The target is subunit E of a bacterial V-type ATP synthase: MGYRELLQALEEEVGRQVRELQEQARREGQRLLEETRREVAVEREAVLTRERRRFEEEAGRALSRARLEQERGLLGEKRRLLAELRREAEARLPGLGEATLLARLADELVPELGDGPLEFRVDKGQEEYLRQHLSQRHPGLLLRATITGAADRCGGVKVSLAGRQLLDNTLPSRLQKAWPLLEGGIATILFGEGDGGV

The starting nanobody, numbered sequentially along its chain: QVQLVESGGGVVQAGGSLRLSCAASGSTFLYLLWAWYRQAPGNVRRLVAAIASVRGRTNYEDSVRGRFTISRDNAENTVSLQMNSLKPEDTAIYYCNVRYINFLLPYLDSSWGQGTQVTVSS

A model of the two together, with the target as the first chain:
Amino acid sequence: MGYRELLQALEEEVGRQVRELQEQARREGQRLLEETRREVAVEREAVLTRERRRFEEEAGRALSRARLEQERGLLGEKRRLLAELRREAEARLPGLGEATLLARLADELVPELGDGPLEFRVDKGQEEYLRQHLSQRHPGLLLRATITGAADRCGGVKVSLAGRQLLDNTLPSRLQKAWPLLEGGIATILFGEGDGGV
Amino acid sequence: QVQLVESGGGVVQAGGSLRLSCAASGSTFLYLLWAWYRQAPGNVRRLVAAIASVRGRTNYEDSVRGRFTISRDNAENTVSLQMNSLKPEDTAIYYCNVRYINFLLPYLDSSWGQGTQVTVSS
Repeated sequence: MGYRELLQALEEEVGRQVRELQEQARREGQRLLEETRREVAVEREAVLTRERRRFEEEAGRALSRARLEQERGLLGEKRRLLAELRREAEARLPGLGEATLLARLADELVPELGDGPLEFRVDKGQEEYLRQHLSQRHPGLLLRATITGAADRCGGVKVSLAGRQLLDNTLPSRLQKAWPLLEGGIATILFGEGDGGV
Repeated sequence: QVQLVESGGGVVQAGGSLRLSCAASGSTFLYLLWAWYRQAPGNVRRLVAAIASVRGRTNYEDSVRGRFTISRDNAENTVSLQMNSLKPEDTAIYYCNVRYINFLLPYLDSSWGQGTQVTVSS
């Protein structure tokens, strides 16, 4: 075996080792790339899942807010209609006062009057009727009472007790006290569906 | 006490029309809400239509909506129910009801009529 043949054998062996090292590096590089791609794919899927959930929750909250706003709008409209009904009822009360009603409203106050001086206030033009009623029904009361008429037609009677306390038995006052009890029944019939109130 | 008198009931063929009327006695009460109810044999009395005395706000049972019209006349203290396109299912005794303020009582009061028969034949 000559010197030249030995050199060729050494060169072939070195070339073989170089190719083996390059192939090993290529395989390791591909494993690293595949592993990185798999890791990125897992992370990407986790991010998408998290963002989808976040978006769905936000959409759900927005829908809930819209439903509440709609319900508030409907409730407000019902309250407005009931308030209009109350205002119209109050406006019609002064026209409903009859003399017999005035007498009944005055009689209701008598047990509460005490012993002091009294000032009765009624609608203008009702003074004489009340005076006659009280003189017949409650003898002696007028000895300590004055009766005055007011231009503002309220319907009914007010009594000032020794200038310190006012008893109000007018139709507007009675309506105001009764309205919370009336409103529920009216709303149930007018709006149906068990909304109950306003 | 408020007394109610219904009128206008009777017998009519399917697709026909009737107008019910109800008048309240007395002008010293504040009438707030008028209603018509009906009761078919073997059933409970159910709301048909209601109308507020002011602004004319109405409510109708679904089965009569668009066919029946409730109206009131505050000057005459009456309520009416115009019933069009009548069906055999509308056969019932119809009752007038009013909710009103009686200023001799602390609460809303109500009164019922005696009822009027409506019969719709096919």

All structures and binding effects described here were predicted by computation, not measured in a laboratory.

## Trial 1: Positions 32, 52 and 54

L32G, A52M and V54F changed the starting design, the first baseline, where Leu32 touched the target's Ile186, Ala52 its Leu190, and Val54 its Leu85 and Glu88. Predicted affinity was lower, and the variant could not be placed reliably. Lost hydrophobic contact or crowding in CDR2 may have been responsible.

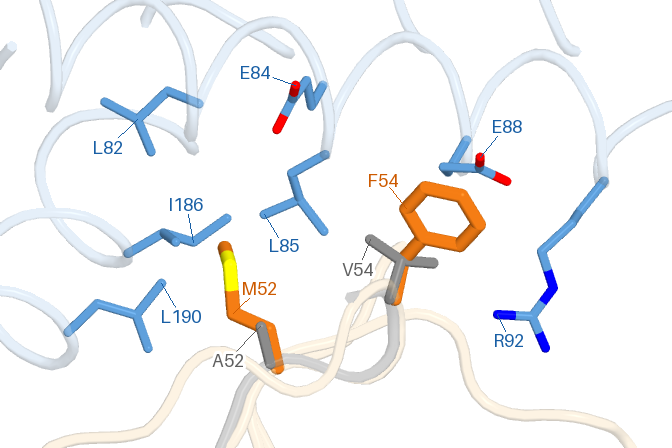
A52M and V54F overlaid on the baseline pose near target Leu85, Glu88 and Leu190, with old side chains gray, new ones orange and target residues blue. Throughout, dashed lines are the polar contacts of just the one model drawn; only those that persist from model to model count as bonds in the text.

## Trial 2: Positions 28, 30 and 107

T28W, L30K and Y107H replaced CDR1's Leu30, which lay against target Ala89 and Arg92, and two peripheral residues: Thr28, near target Glu98, and Tyr107, near target Leu181 and Leu182. The modelled interaction got weaker and its geometry became uncertain. Lysine beside Arg92 could have been repelled, although three simultaneous changes obscured the cause.

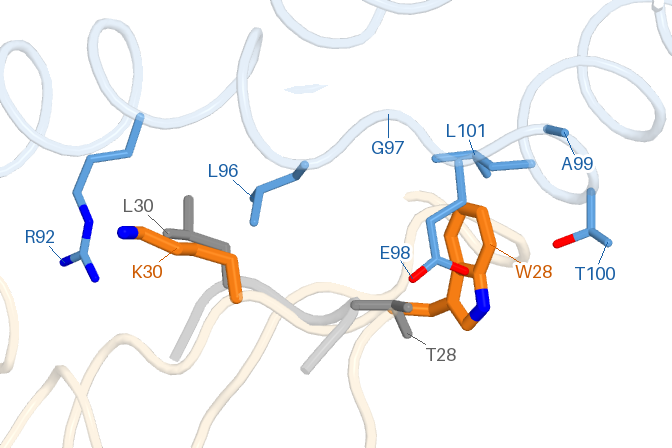
L30K and T28W overlaid on the baseline pose near target Arg92 and Glu98.

## Trial 3: Position 103

F103H altered a CDR3 residue that nestled among target Leu93, Leu96 and Leu171 and hydrogen-bonded through its backbone to Arg174. The result was a predicted loss, without a dependable binding arrangement. Histidine's polar ring probably suited these leucines poorly.

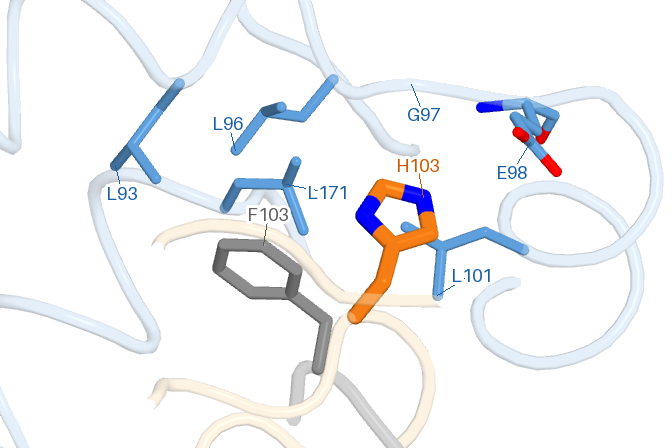
F103H overlaid on the baseline pose among target Leu93, Leu96 and Leu171.

## Trial 4: Positions 33, 101 and 108

L33F, I101F and L108F put aromatic rings where Leu33 had met target Ile189 and Leu190, and where Ile101 and Leu108 had shared target Leu182. Together they were predicted to destabilize the complex, and no clear pose emerged. The rings preserved hydrophobicity but may have been too bulky.

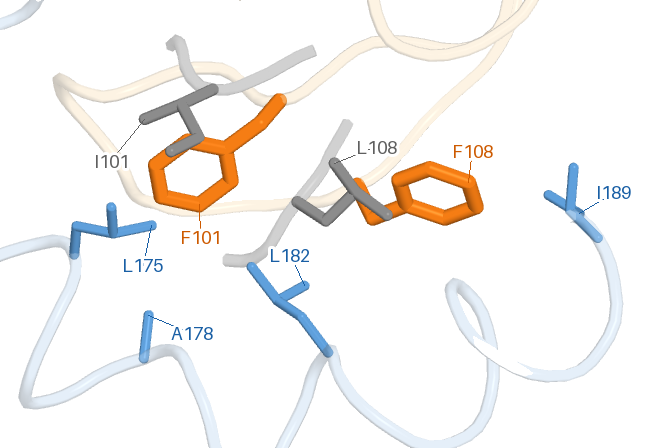
I101F and L108F near target Leu175, Leu182 and Ile189.

## Trial 5: Positions 52, 101 and 103

A52H, I101R and F103M changed the residues touching target Leu190, Leu182 and the Leu93 cluster, respectively. Predicted affinity fell, leaving the binder's position unresolved. Bringing polar or charged groups against leucines was plausibly costly, but no replacement could be blamed individually.

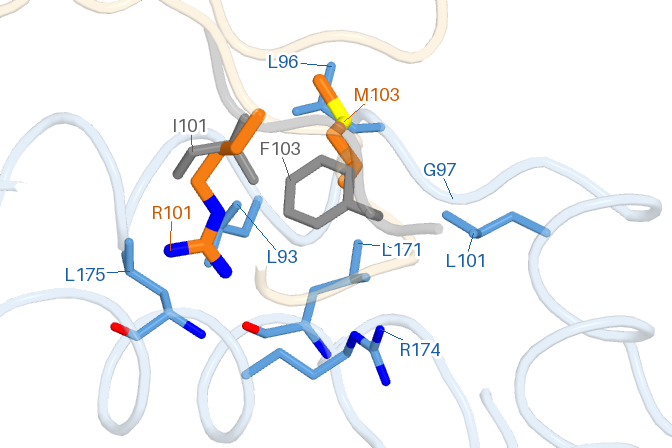
F103M and I101R overlaid on the baseline pose near target Leu93, Leu171 and Leu175.

## Trial 6: Position 104

L104G removed a CDR3 side chain that rested on target Leu101 and Arg104. The modelled interaction weakened, with no trustworthy pose. Glycine presumably gave up that packing and made the loop more flexible.

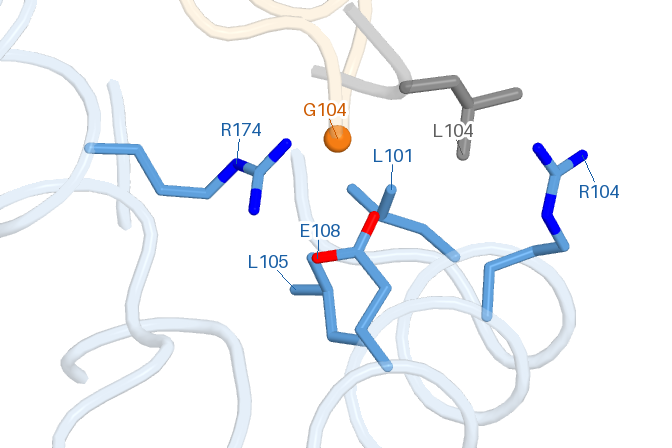
L104G overlaid on the baseline pose beside target Leu101 and Arg104.

## Trial 7: Positions 32, 33 and 59

L32Y, L33K and N59V altered the binder's contacts with target Ile186, Ile189 and Leu190, including Asn59's hydrogen bond to the Ile189 backbone. A predicted loss followed, and the binding mode was uncertain. Valine's side chain cannot form that bond, and lysine may have put charge against a nonpolar surface.

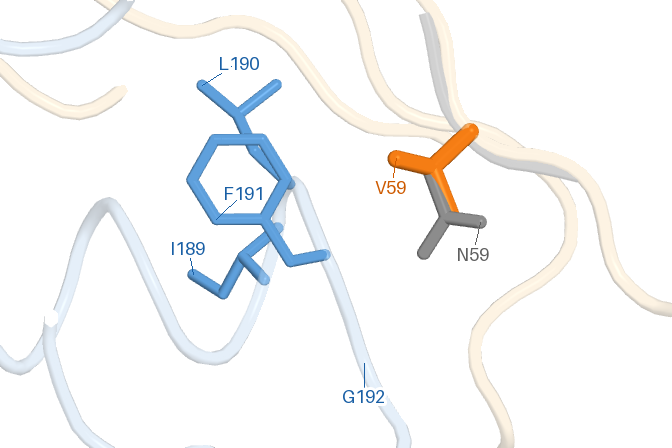
N59V overlaid on the baseline pose near target Ile189 and Leu190.

## Trial 8: Position 108

L108A shortened a CDR3 residue lying on target Leu182. Predicted affinity was about the same, so the starting design remained the baseline. Alanine still reached Leu182. Binder Leu104 lost target Leu101, but new contacts with target Leu175, Ile186 and Ile189 perhaps compensated.

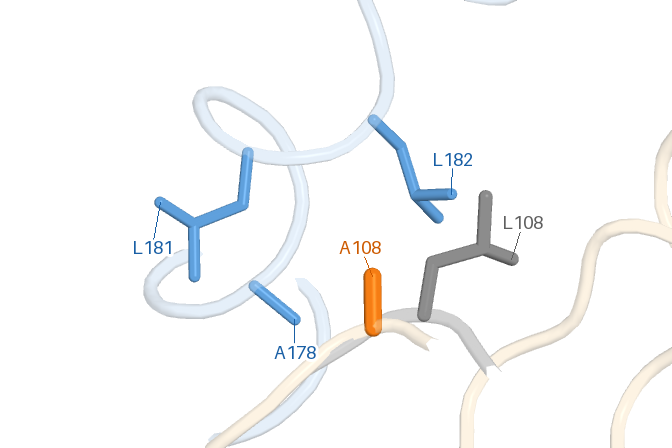
L108A beside target Ala178, Leu181 and Leu182.

## Trial 9: Position 99

R99K exchanged one positive residue for another in CDR3, where Arg99 leaned on target Ile189. This brought a large predicted gain and became the baseline.

Lys99 kept that contact, but the binder shifted. Its Ser27 formed a hydrogen bond with target Glu98, and its Leu32 reached Leu85 and Ile189. Binder Leu30 lost Arg92, while Leu33 and Ala52 lost Leu190. Since the charge was unchanged, lysine's slimmer tip may have allowed a closer overall fit.

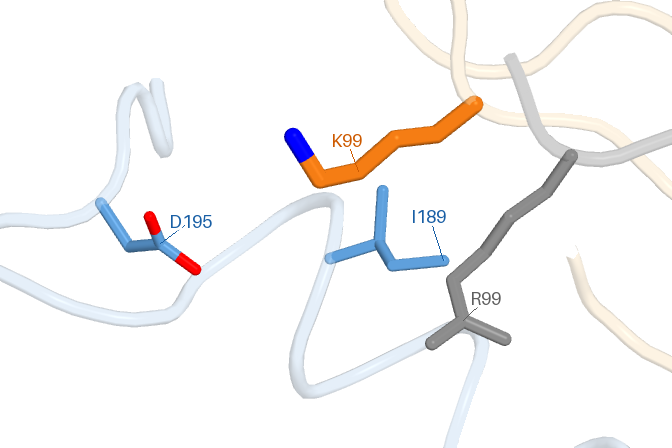
R99K near target Ile189 and Asp195.

## Trial 10: Position 103

F103D introduced an acid where Phe103 now touched target Leu93 and Leu175, still bonding through its backbone to Arg174. The replacement was predicted to destabilize the complex. Asp103 formed a salt bridge with target Arg104, but the pose moved, and the leucine contacts, the backbone bond and binder Ser27's bond to Glu98 all disappeared. The ion pair apparently could not repay those losses.

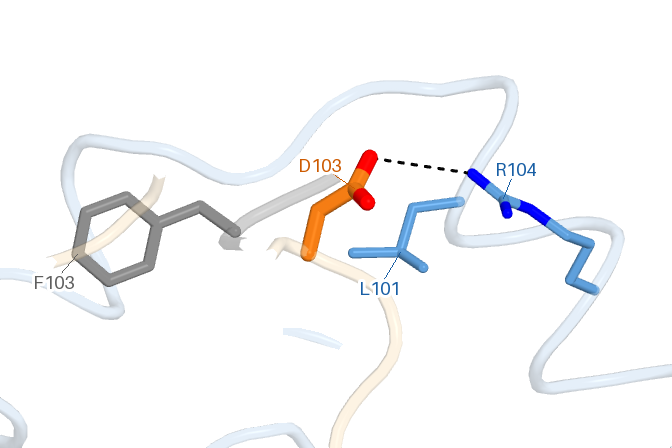
F103D near target Leu101 and Arg104, with the old binder overlaid on the new pose.

## Trial 11: Positions 28, 55 and 103

T28G, R55G and F103L were made together. Thr28 had touched target Leu101, and Phe103 the same leucines as before. Arg55 had lain against target Leu81 and formed salt bridges with Glu77 and Glu84, close to the like-charged Arg80. The modelled interaction got stronger, and all three were carried forward.

Leu103 retained Leu93 and the backbone bond to Arg174, while the glycines made little contact. The salt bridges were thus dispensable in this combination. Relief of repulsion or a better fit at 103 might explain the predicted gain, but neither was isolated.

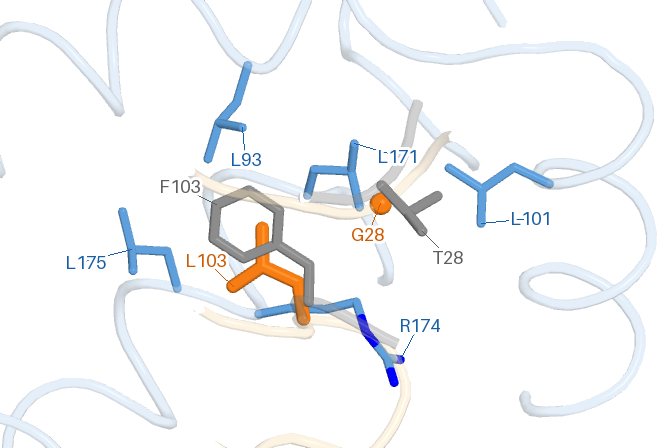
F103L and T28G near target Leu93, Leu101 and Arg174.

## Trial 12: Position 107

Y107S removed a CDR3 ring that only grazed target Leu182. Predicted affinity was higher, and the variant became the baseline. Serine was equally peripheral, although binder Asn59 gained contact with target Val198. The local contacts did not explain the improvement.

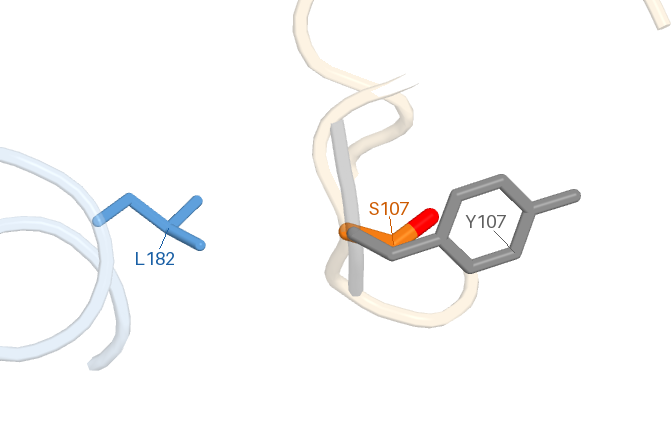
Y107S beside target Leu182.

## Trial 13: Position 50

A50W enlarged a CDR2 residue touching Gly196 in the target's C-terminal tail. The modelled interaction was essentially unchanged, and the baseline stood. Tryptophan found no lasting partner. A new hydrogen bond from binder Arg57 to the target's Leu190 backbone may have offset packing lost at target Glu88, Ile189 and Gly196.

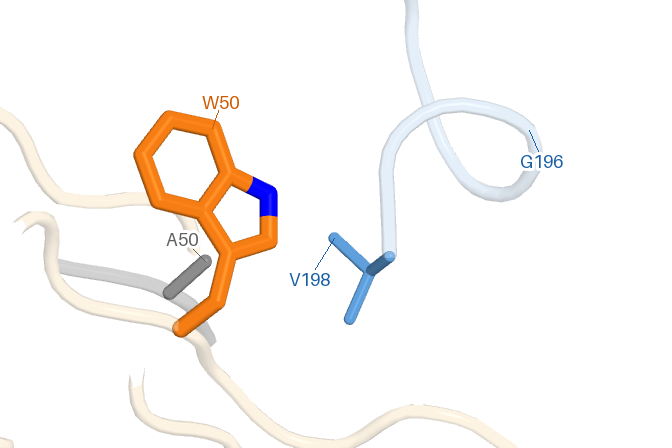
A50W near target Gly196 and Val198.

## Trial 14: Positions 28, 33 and 103

G28D, L33I and L103F came next. Gly28 had brushed target Leu101 and Leu171, Leu33 had touched Ile189, Gly196 and Val198, and Leu103 had sat among Leu93, Leu171 and Leu175. The predicted loss was large.

Asp28 lay near target Glu98, which lost its bond to binder Ser27. Ile33 traded the tail for Ile186 and Leu190, and Phe103 traded Leu175 for Leu96. Repulsion between the acids and disturbed packing were both plausible causes.

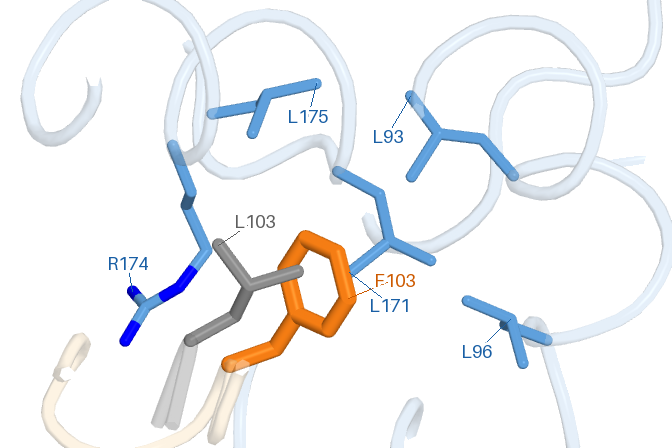
L103F among target Leu93, Leu96, Leu171 and Leu175.

## Trial 15: Position 33

L33F, this time alone, replaced the CDR1 leucine spanning target Ile189, Gly196 and Val198. Predicted affinity dropped. The ring added Ile186 and Leu190, and hydrogen bonds appeared elsewhere, but binder Leu32, Asn59 and Leu103 lost contact with target Ile189, Val198 and Leu93, respectively. The extra bulk probably displaced other parts of the interface.

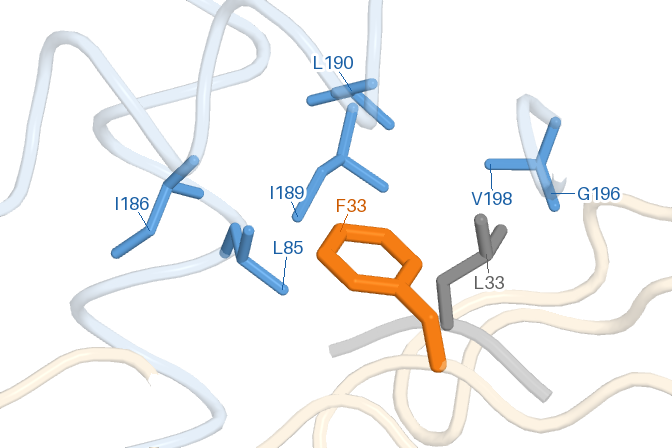
L33F near target Ile186, Ile189, Leu190 and Val198.

## Trial 16: Position 30

L30K, also alone, changed a leucine now seated against target Ala89 and Leu175. The modelled interaction got much weaker, and no credible pose remained. Burying a charge in this nonpolar site was the likely cost.

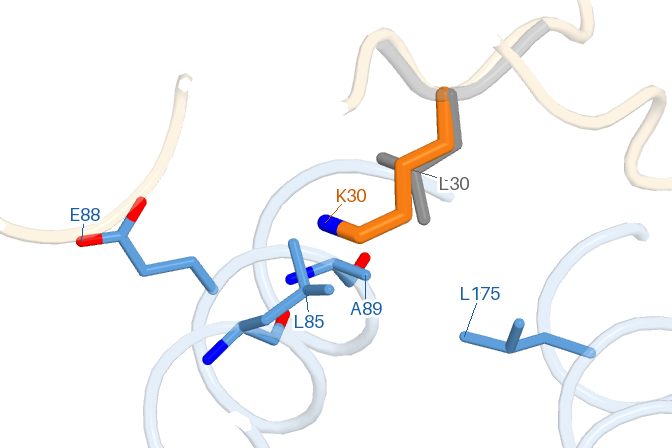
L30K overlaid on the baseline pose near target Ala89 and Leu175.

## What the predictions favored

The best design came from trial 12 and carried T28G, R55G, R99K, F103L and Y107S. Its interface was confidently modelled, and its predicted affinity was far higher than at the start.

Final sequence: QVQLVESGGGVVQAGGSLRLSCAASGSGFLYLLWAWYRQAPGNVRRLVAAIASVGGRTNYEDSVRGRFTISRDNAENTVSLQMNSLKPEDTAIYYCNVKYINLLLPSLDSSWGQGTQVTVSS

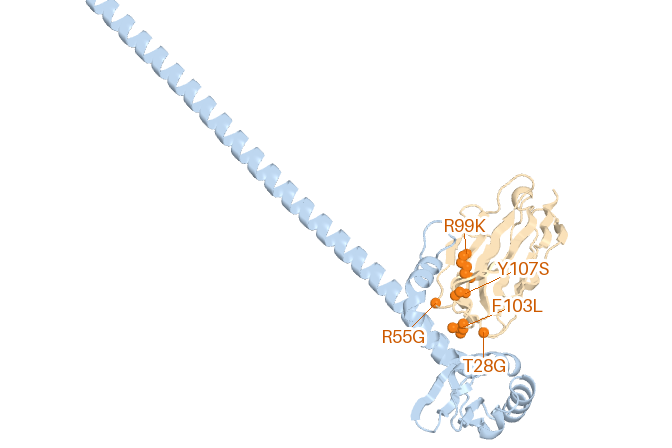
The final complex, with the target pale blue, the binder pale orange and side chains differing from the start as orange spheres.

The predictions favored aliphatic side chains against the target's hydrophobic helices: binder Leu30 on Ala89 and Leu175, Leu32 and Leu33 around Ile189, Leu103 among Leu93, Leu171 and Leu175, and Leu104 on Leu101. Lysine was strongly preferred to arginine at binder position 99, while small residues sufficed at 28, 55 and 107. Hydrogen bonds accompanied this packing, from binder Ser27 to Glu98, from the backbone at 103 and 104 to Arg174, and from Arg57 and Asn59 to the backbone of the target's tail.

The predictions disfavored lysine at binder position 30, histidine or aspartate at 103, glycine at 104 and phenylalanine at 33. A new salt bridge or a bulkier side chain brought no predicted benefit when it came at the expense of existing packing.